Side-chain edits in a minibinder against a DUF4426 protein

The starting design was an 83-residue minibinder, rich in β-strands, set against a DUF4426 domain-containing protein from Alteromonadales. All structures and binding effects described here were predicted by computation, and none is an experimental finding.

Target sequence: MQRLLGILLCFLSFSASATDSDTLTVDRAVNADIELAFANDRDIEPTLSDFELLNYVIMSNEAGERYAVVTLKNQASGSRQLESKHLMALFANGERKQPSDFKLNFEANETQSLTISFGQNKFPILAINSNNRH

Starting design: GSKYYLVEASIVEETDEYVEVMARFANEDDEDDEVELYLELPKDNKEETTDLDDYSDEDGYSLTLSYNDNGNIVLSIKEKDEQ

The two are predicted to dock like this:
Amino acid sequence: MQRLLGILLCFLSFSASATDSDTLTVDRAVNADIELAFANDRDIEPTLSDFELLNYVIMSNEAGERYAVVTLKNQASGSRQLESKHLMALFANGERKQPSDFKLNFEANETQSLTISFGQNKFPILAINSNNRH
Amino acid sequence: GSKYYLVEASIVEETDEYVEVMARFANEDDEDDEVELYLELPKDNKEETTDLDDYSDEDGYSLTLSYNDNGNIVLSIKEKDEQ
């Protein structure tokens, strides 16, 4: 029993230290001031909305899971619902994908930040955009 | 044959006379194989083009740095055809 407890404590200690590999880290990215154009890009736009994409931080873990923290403002004078179809990521292979399904309500003129997932991908995200009518 | 993909792009210098952009590519099959390219676009030029060759006639990229109508910097990446 004591030898099993000692082994268990060692595993718990090392496991806690080793979990940094599951931690999201900020990816290298394209400067926000640089617009990217891939020839194989069909230039698929997200659904037109009243959401202004103010900022994003692209992240991943060692398993290749792709995330971003996005900050958006509802520019409408009424409530709006942000959905995955309102955002698009450009990946390093020129592919465009919307995030995994989500919905989030915004009040009029509200700004919110949220973490969104793009799932697993061999290639990193390079940029994220919305289609802002304003 | 190895194919490269863009992993980073940044403005390394911008003055009233030009902009300089660095684009970094990684090899799809060997992440430690990275290539850095530098493009300098004078403010009075429409565009500047350079090539990323992978030493295969079938693969490679043409990179074009340009200004769009709003004055924003555009980095265009096009796979080169064999023909």

The binder sat mainly against target loops. Its strand 6 made backbone hydrogen bonds through I73, L75 and I77 to target E35, A37 and A39. On strand 1, binder A9 and I11 rested against target V30 and I34, L6 met target L36 and L126, and Y5 lay against target A92, F123 and P124. Salt bridges joined binder E8 and E34 to target R28, and binder E28 to target K122. This design was the first reference, meaning the best design so far, from which each new design was made and against which it was judged.

1. The first edit was D to S at position 59, a loop site where the aspartate had no steady contact with the target. It was predicted to stabilize the complex, and this design became the reference. The serine also stayed out of contact, while binder K78 lost its packing against target A39. These contacts did not explain the gain.

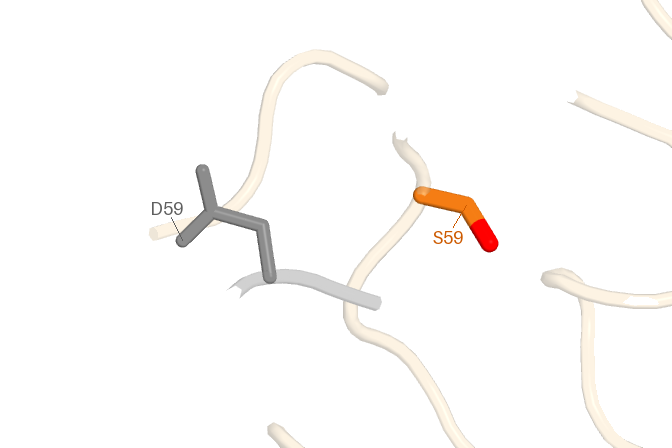
D to S at position 59, with the old binder laid onto the new pose, the old side chain gray and the new one orange; target residues, blue in close-ups, are too distant to appear. Here and below, any dashes link polar atoms that lie close in one sampled model; the discussion ignores those that don't recur across predictions.

2. On strand 2, R to Q at position 24 replaced an arginine that lay near the like charge of target R28. Predicted stability was essentially unchanged, so the reference stood. The glutamine only grazed R28, suggesting that the repulsion had cost little.

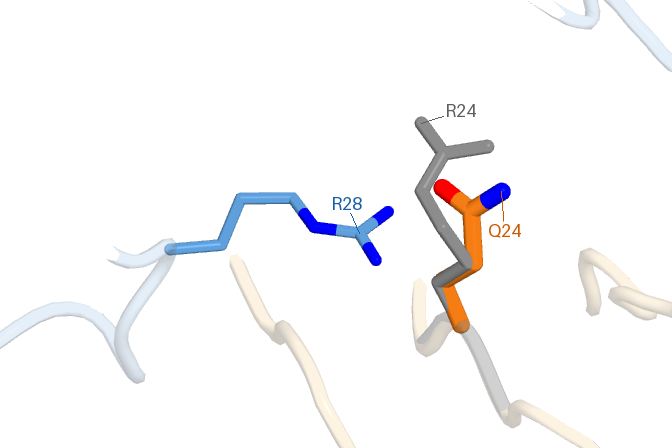
R to Q at position 24 beside target R28, with the old binder laid onto the new pose.

3. E to I at position 34 changed the strand 3 glutamate that formed a salt bridge with target R28. The edit was predicted to destabilize the complex and was dropped. Isoleucine found no lasting contact with the target, so the likely cost was a charge pair lost with nothing in exchange.

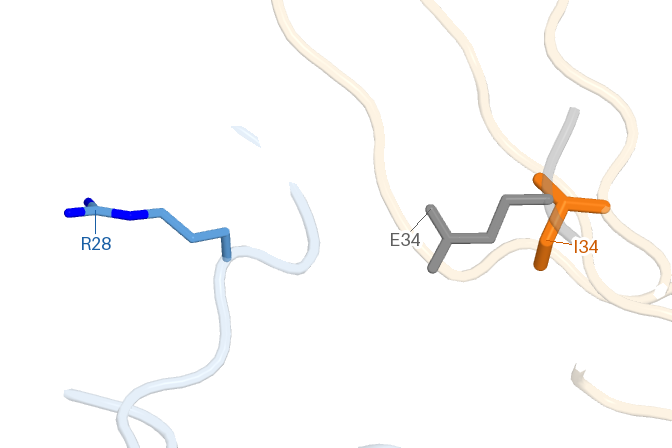
E to I at position 34, with target R28.

4. This design combined S to E at position 10, E to T at position 36, E to T at position 48 and I to P at position 77. Binder S10 had brushed target N31 and I34, while E36 and E48, on strands 3 and 4, had no steady target partners. I77 had packed against target F38 and made a backbone hydrogen bond to target A37. Together the edits were predicted to stabilize the complex, and all four entered the reference. P77 kept the F38 packing but, having no amide hydrogen, gave up the bond. Target R28 now paired with binder E10 and E8 and no longer engaged binder E34 or R24. This comparison alone could not assign the gain to any one edit.

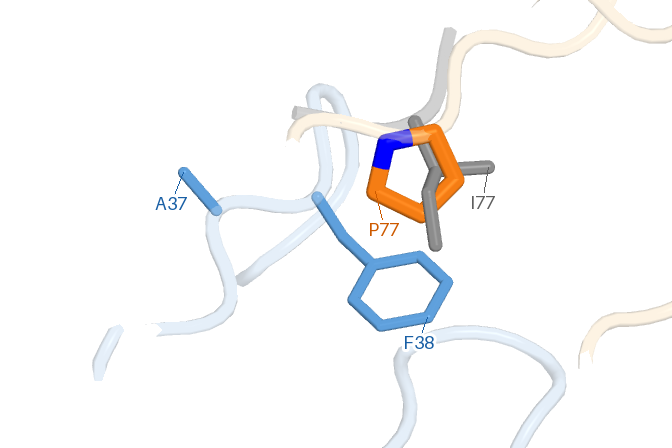
I to P at position 77, with target A37 and F38.

5. A to G at position 9 removed the methyl group of a strand 1 residue that touched target V30 and made backbone hydrogen bonds to target A29 and N31. The complex was predicted to be strongly destabilized, and alanine stayed. Glycine kept only the bond to N31, and the binder shifted on the target. Lost packing and a more flexible backbone probably loosened this pairing.

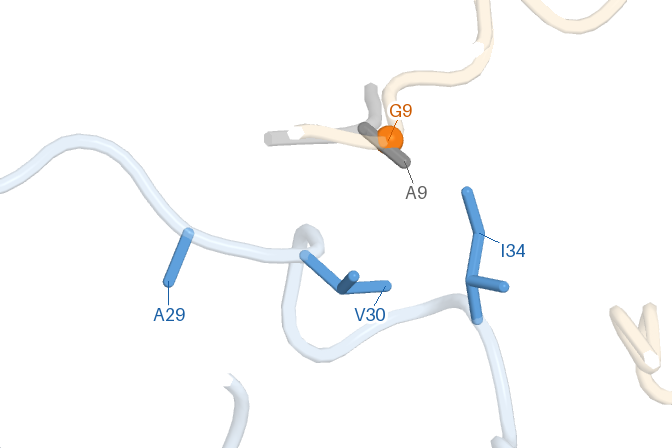
A to G at position 9, with target A29, V30 and I34.

6. Y to F at position 61 took the hydroxyl from a strand 5 tyrosine in glancing contact with target A92. The predicted effect was neutral, and the edit was not kept. Phenylalanine had no steady target contact, so neither the hydroxyl nor that light touch seemed important.

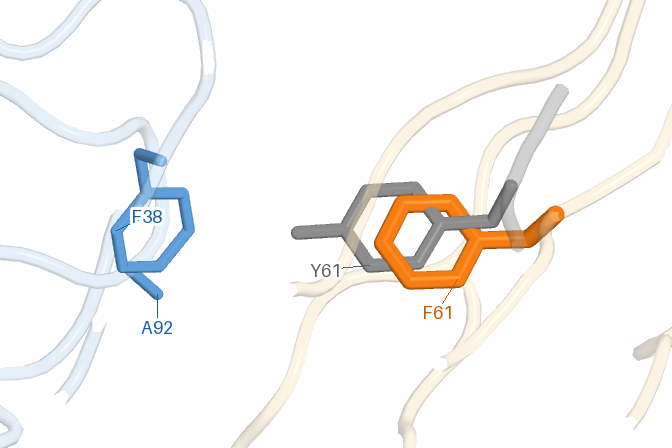
Y to F at position 61, with target F38 and A92.

7. P to V at position 77 replaced the strand 6 proline lying against target F38. Valine was predicted to destabilize the complex, so proline remained. V77 packed against F38 and restored the backbone bond to target A37, although binder E28 lost its packing with target F123. Proline's shape or rigidity may have been worth more here than the hydrogen bond.

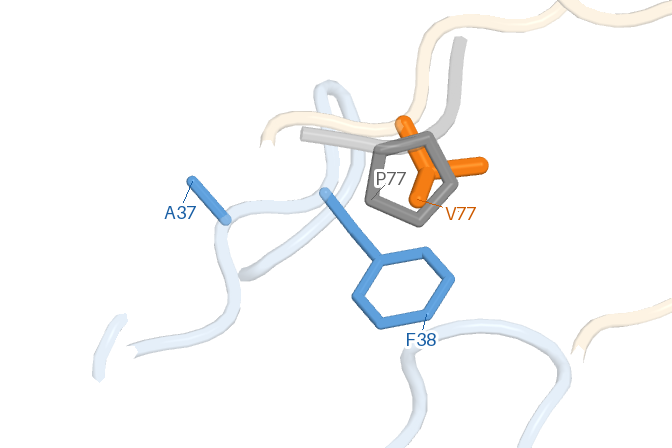
P to V at position 77, with target A37 and F38.

8. Four edits came together: A to F at position 9, I to M at position 11, E to S at position 28 and Y to Q at position 61. In the reference, A9 met target A29, V30 and N31, I11 met target I34, E28 engaged target K122 and F123, and Y61 grazed target A92. The set was predicted to destabilize the complex severely and was discarded. The binder could not be placed reliably, leaving its new contacts unknown. Crowding by the ring at position 9 was plausible, but the other edits could have contributed.

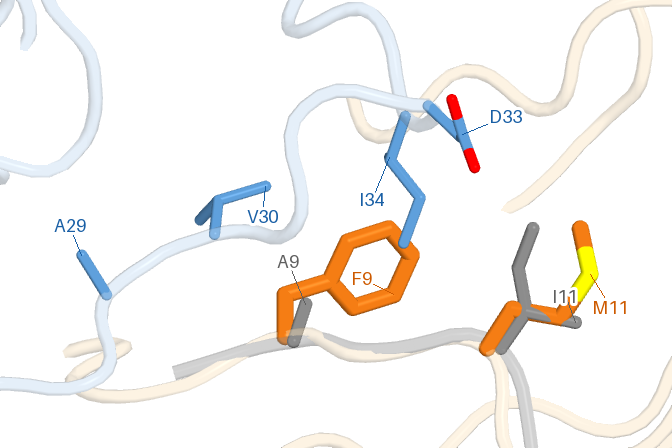
A to F at position 9 and I to M at position 11, laid onto the earlier pose, with target A29, V30, D33 and I34.

9. A to K at position 9 put a long, charged side chain where alanine had nestled against target V30. A large destabilization was predicted, and the reference was retained. No dependable binding arrangement emerged. This edit alone was enough to upset the modelled interface, probably because lysine fitted poorly where the two backbones ran close together.

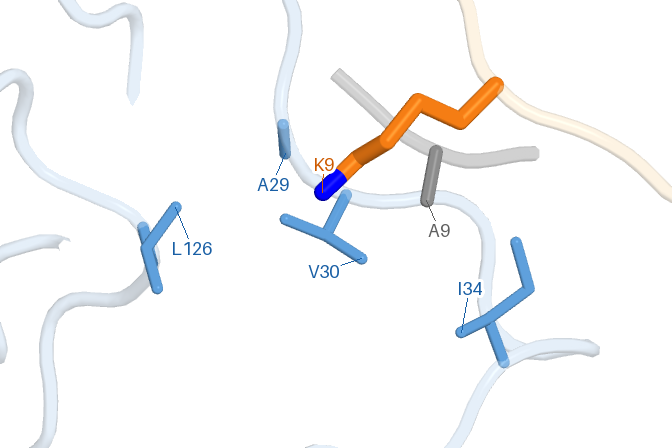
A to K at position 9, with target A29, V30, I34 and L126.

10. The next design carried Y to Q at position 5, E to D at position 28, V to A at position 74 and L to M at position 75. Y5 had covered target A92, F123 and P124, and E28 had engaged target K122 and F123. V74 had leaned on target E35, while L75 packed against target L36 and bonded to the backbone on either side of it. These edits were predicted to destabilize the complex greatly, and none was kept. The binder's placement became uncertain. Several contacts may have weakened at once, but their separate roles could not be resolved.

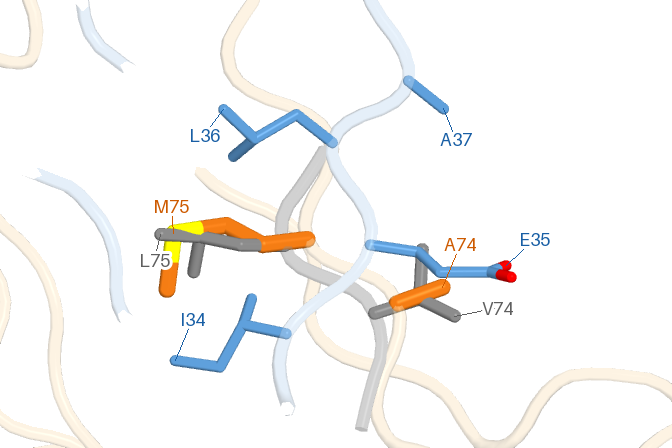
L to M at position 75 and V to A at position 74, with target I34, E35, L36 and A37.

11. A to R at position 9 changed the alanine held against target A29, V30 and N31. It was predicted to destabilize the complex strongly and was set aside. Arginine hydrogen-bonded to the backbone of target I34 and L126 and packed against target I34 and L36, and binder I73 also reached I34. However, the alanine's contacts disappeared, as did the salt bridge from binder E10 to target R28 and the packing of binder E28 against target K122. The new contacts apparently could not replace the close backbone pairing.

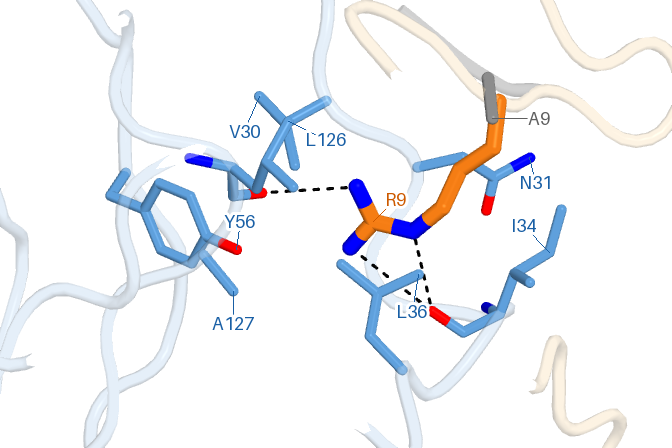
A to R at position 9, with target residues including V30, N31, I34, L36 and L126.

12. E to S at position 10 returned the starting residue to a strand 1 site that formed a salt bridge with target R28. Predicted stability hardly moved, and the reference kept E10. Serine only brushed target N31 and I34. The bridge therefore seemed dispensable, perhaps because binder E8 could also pair with R28, and it was unlikely to explain the gain in design 4.

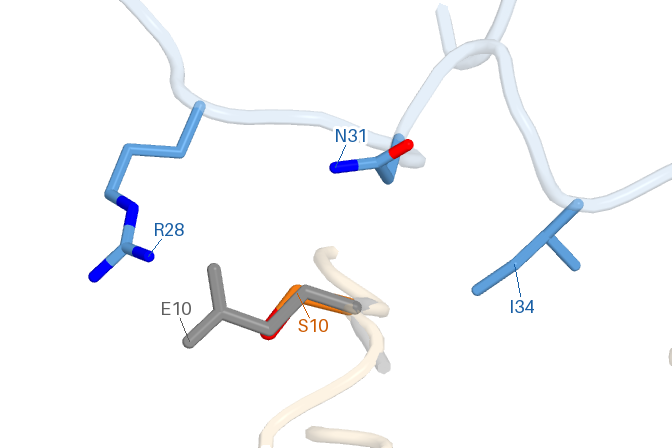
E to S at position 10, with target R28, N31 and I34.

13. On strand 4, T to Y at position 48 enlarged a residue with no steady target contact. The prediction was a greatly destabilized complex, so threonine stayed. Tyrosine made no lasting contact either, yet the binder changed position. Direct contacts gave no explanation, though the ring may have disturbed the binder's own structure.

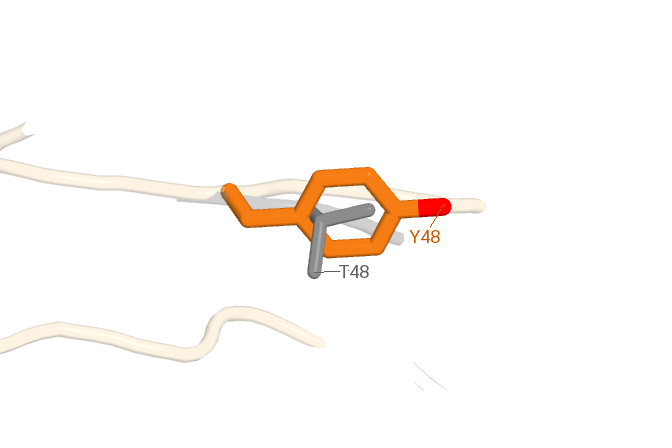
T to Y at position 48, with no target residue near enough to be drawn.

14. I to R at position 11 replaced the strand 1 side chain resting on target I34. This was predicted to destabilize the complex and was not carried forward. Arginine left I34 for a salt bridge with target D33, while binder I73 picked up contact with I34. A charge pair competing with water was probably a poor trade for the isoleucine's hydrophobic packing.

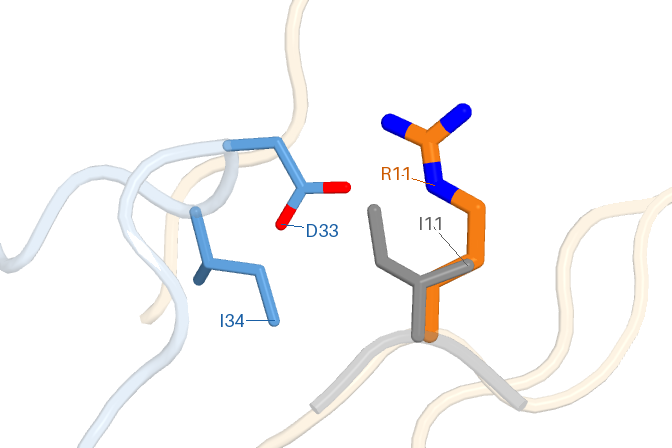
I to R at position 11, with target D33 and I34.

15. I to T at position 73 altered a strand 6 residue whose backbone bonded to that of target E35. The complex was predicted to be about as stable as before, leaving the reference in place. Threonine kept the bond, and was likely tolerated because the contact ran through the main chain and both residues suit strands.

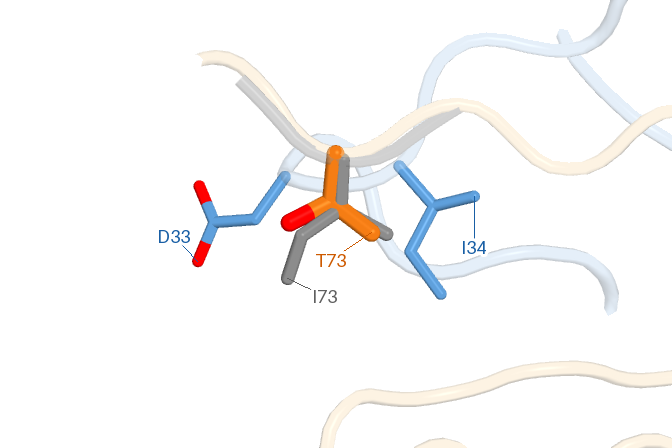
I to T at position 73, with target D33 and I34.

16. Y to T at position 61 exchanged the ring that grazed target A92 for a small, branched side chain. The edit was predicted to stabilize the complex, and this design became the reference. Threonine had no steady target contact, and binder L75 lost its packing against target L36, so the contacts did not account for the gain. Since phenylalanine had been neutral, threonine's smaller size or strand preference may have helped.

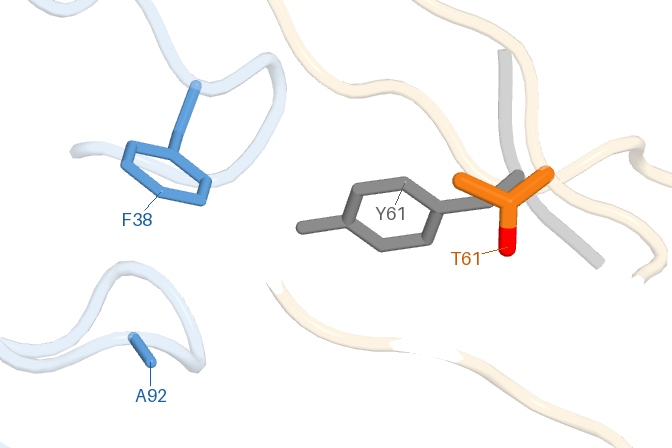
Y to T at position 61, with target F38 and A92.

Design 16 was the best overall, with a confidently modelled interface and a complex predicted to be far more stable than the starting one. It carried S59 from design 1, then E10, T36, T48 and P77 from design 4, and finally T61.

Final design: GSKYYLVEAEIVEETDEYVEVMARFANEDDEDDEVTLYLELPKDNKETTTDLDDYSDESGTSLTLSYNDNGNIVLSPKEKDEQ

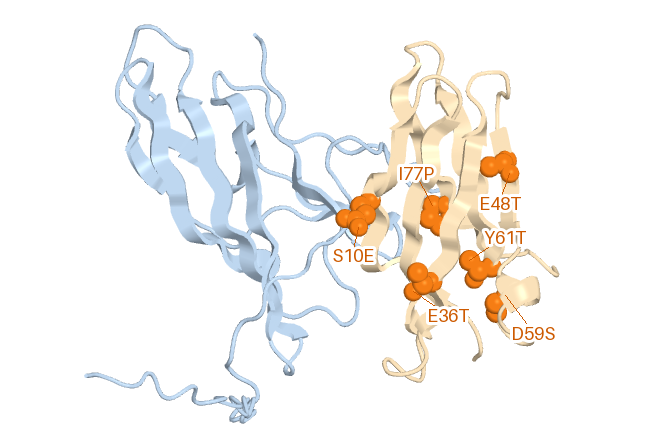
The whole final complex, with the target pale blue, the binder pale orange and side chains that differ from the start as orange spheres.

Against this target, the predictions favored a binder that paired its backbone with target A29 and N31 through position 9, and with target E35 and A37 through positions 73 and 75. Alanine was strongly preferred at position 9 over glycine, lysine or arginine, whereas position 73 accepted isoleucine or threonine. Around this pairing, the predictions favored hydrophobic isoleucine at 11 against target I34 and proline over valine at 77 against target F38. Binder Y5, L6, V74 and L75 supplied further packing, though none was edited alone.

Acidic binder residues at 8, 10 and 28 faced target R28 and K122, although the one at 10 was dispensable. Outside the direct contacts, the predictions favored serine at 59 and threonine at 61, and disfavored bulky tyrosine at 48. They also argued against giving up close backbone pairing or hydrophobic packing on strand 1 for the new contacts of a long, charged side chain.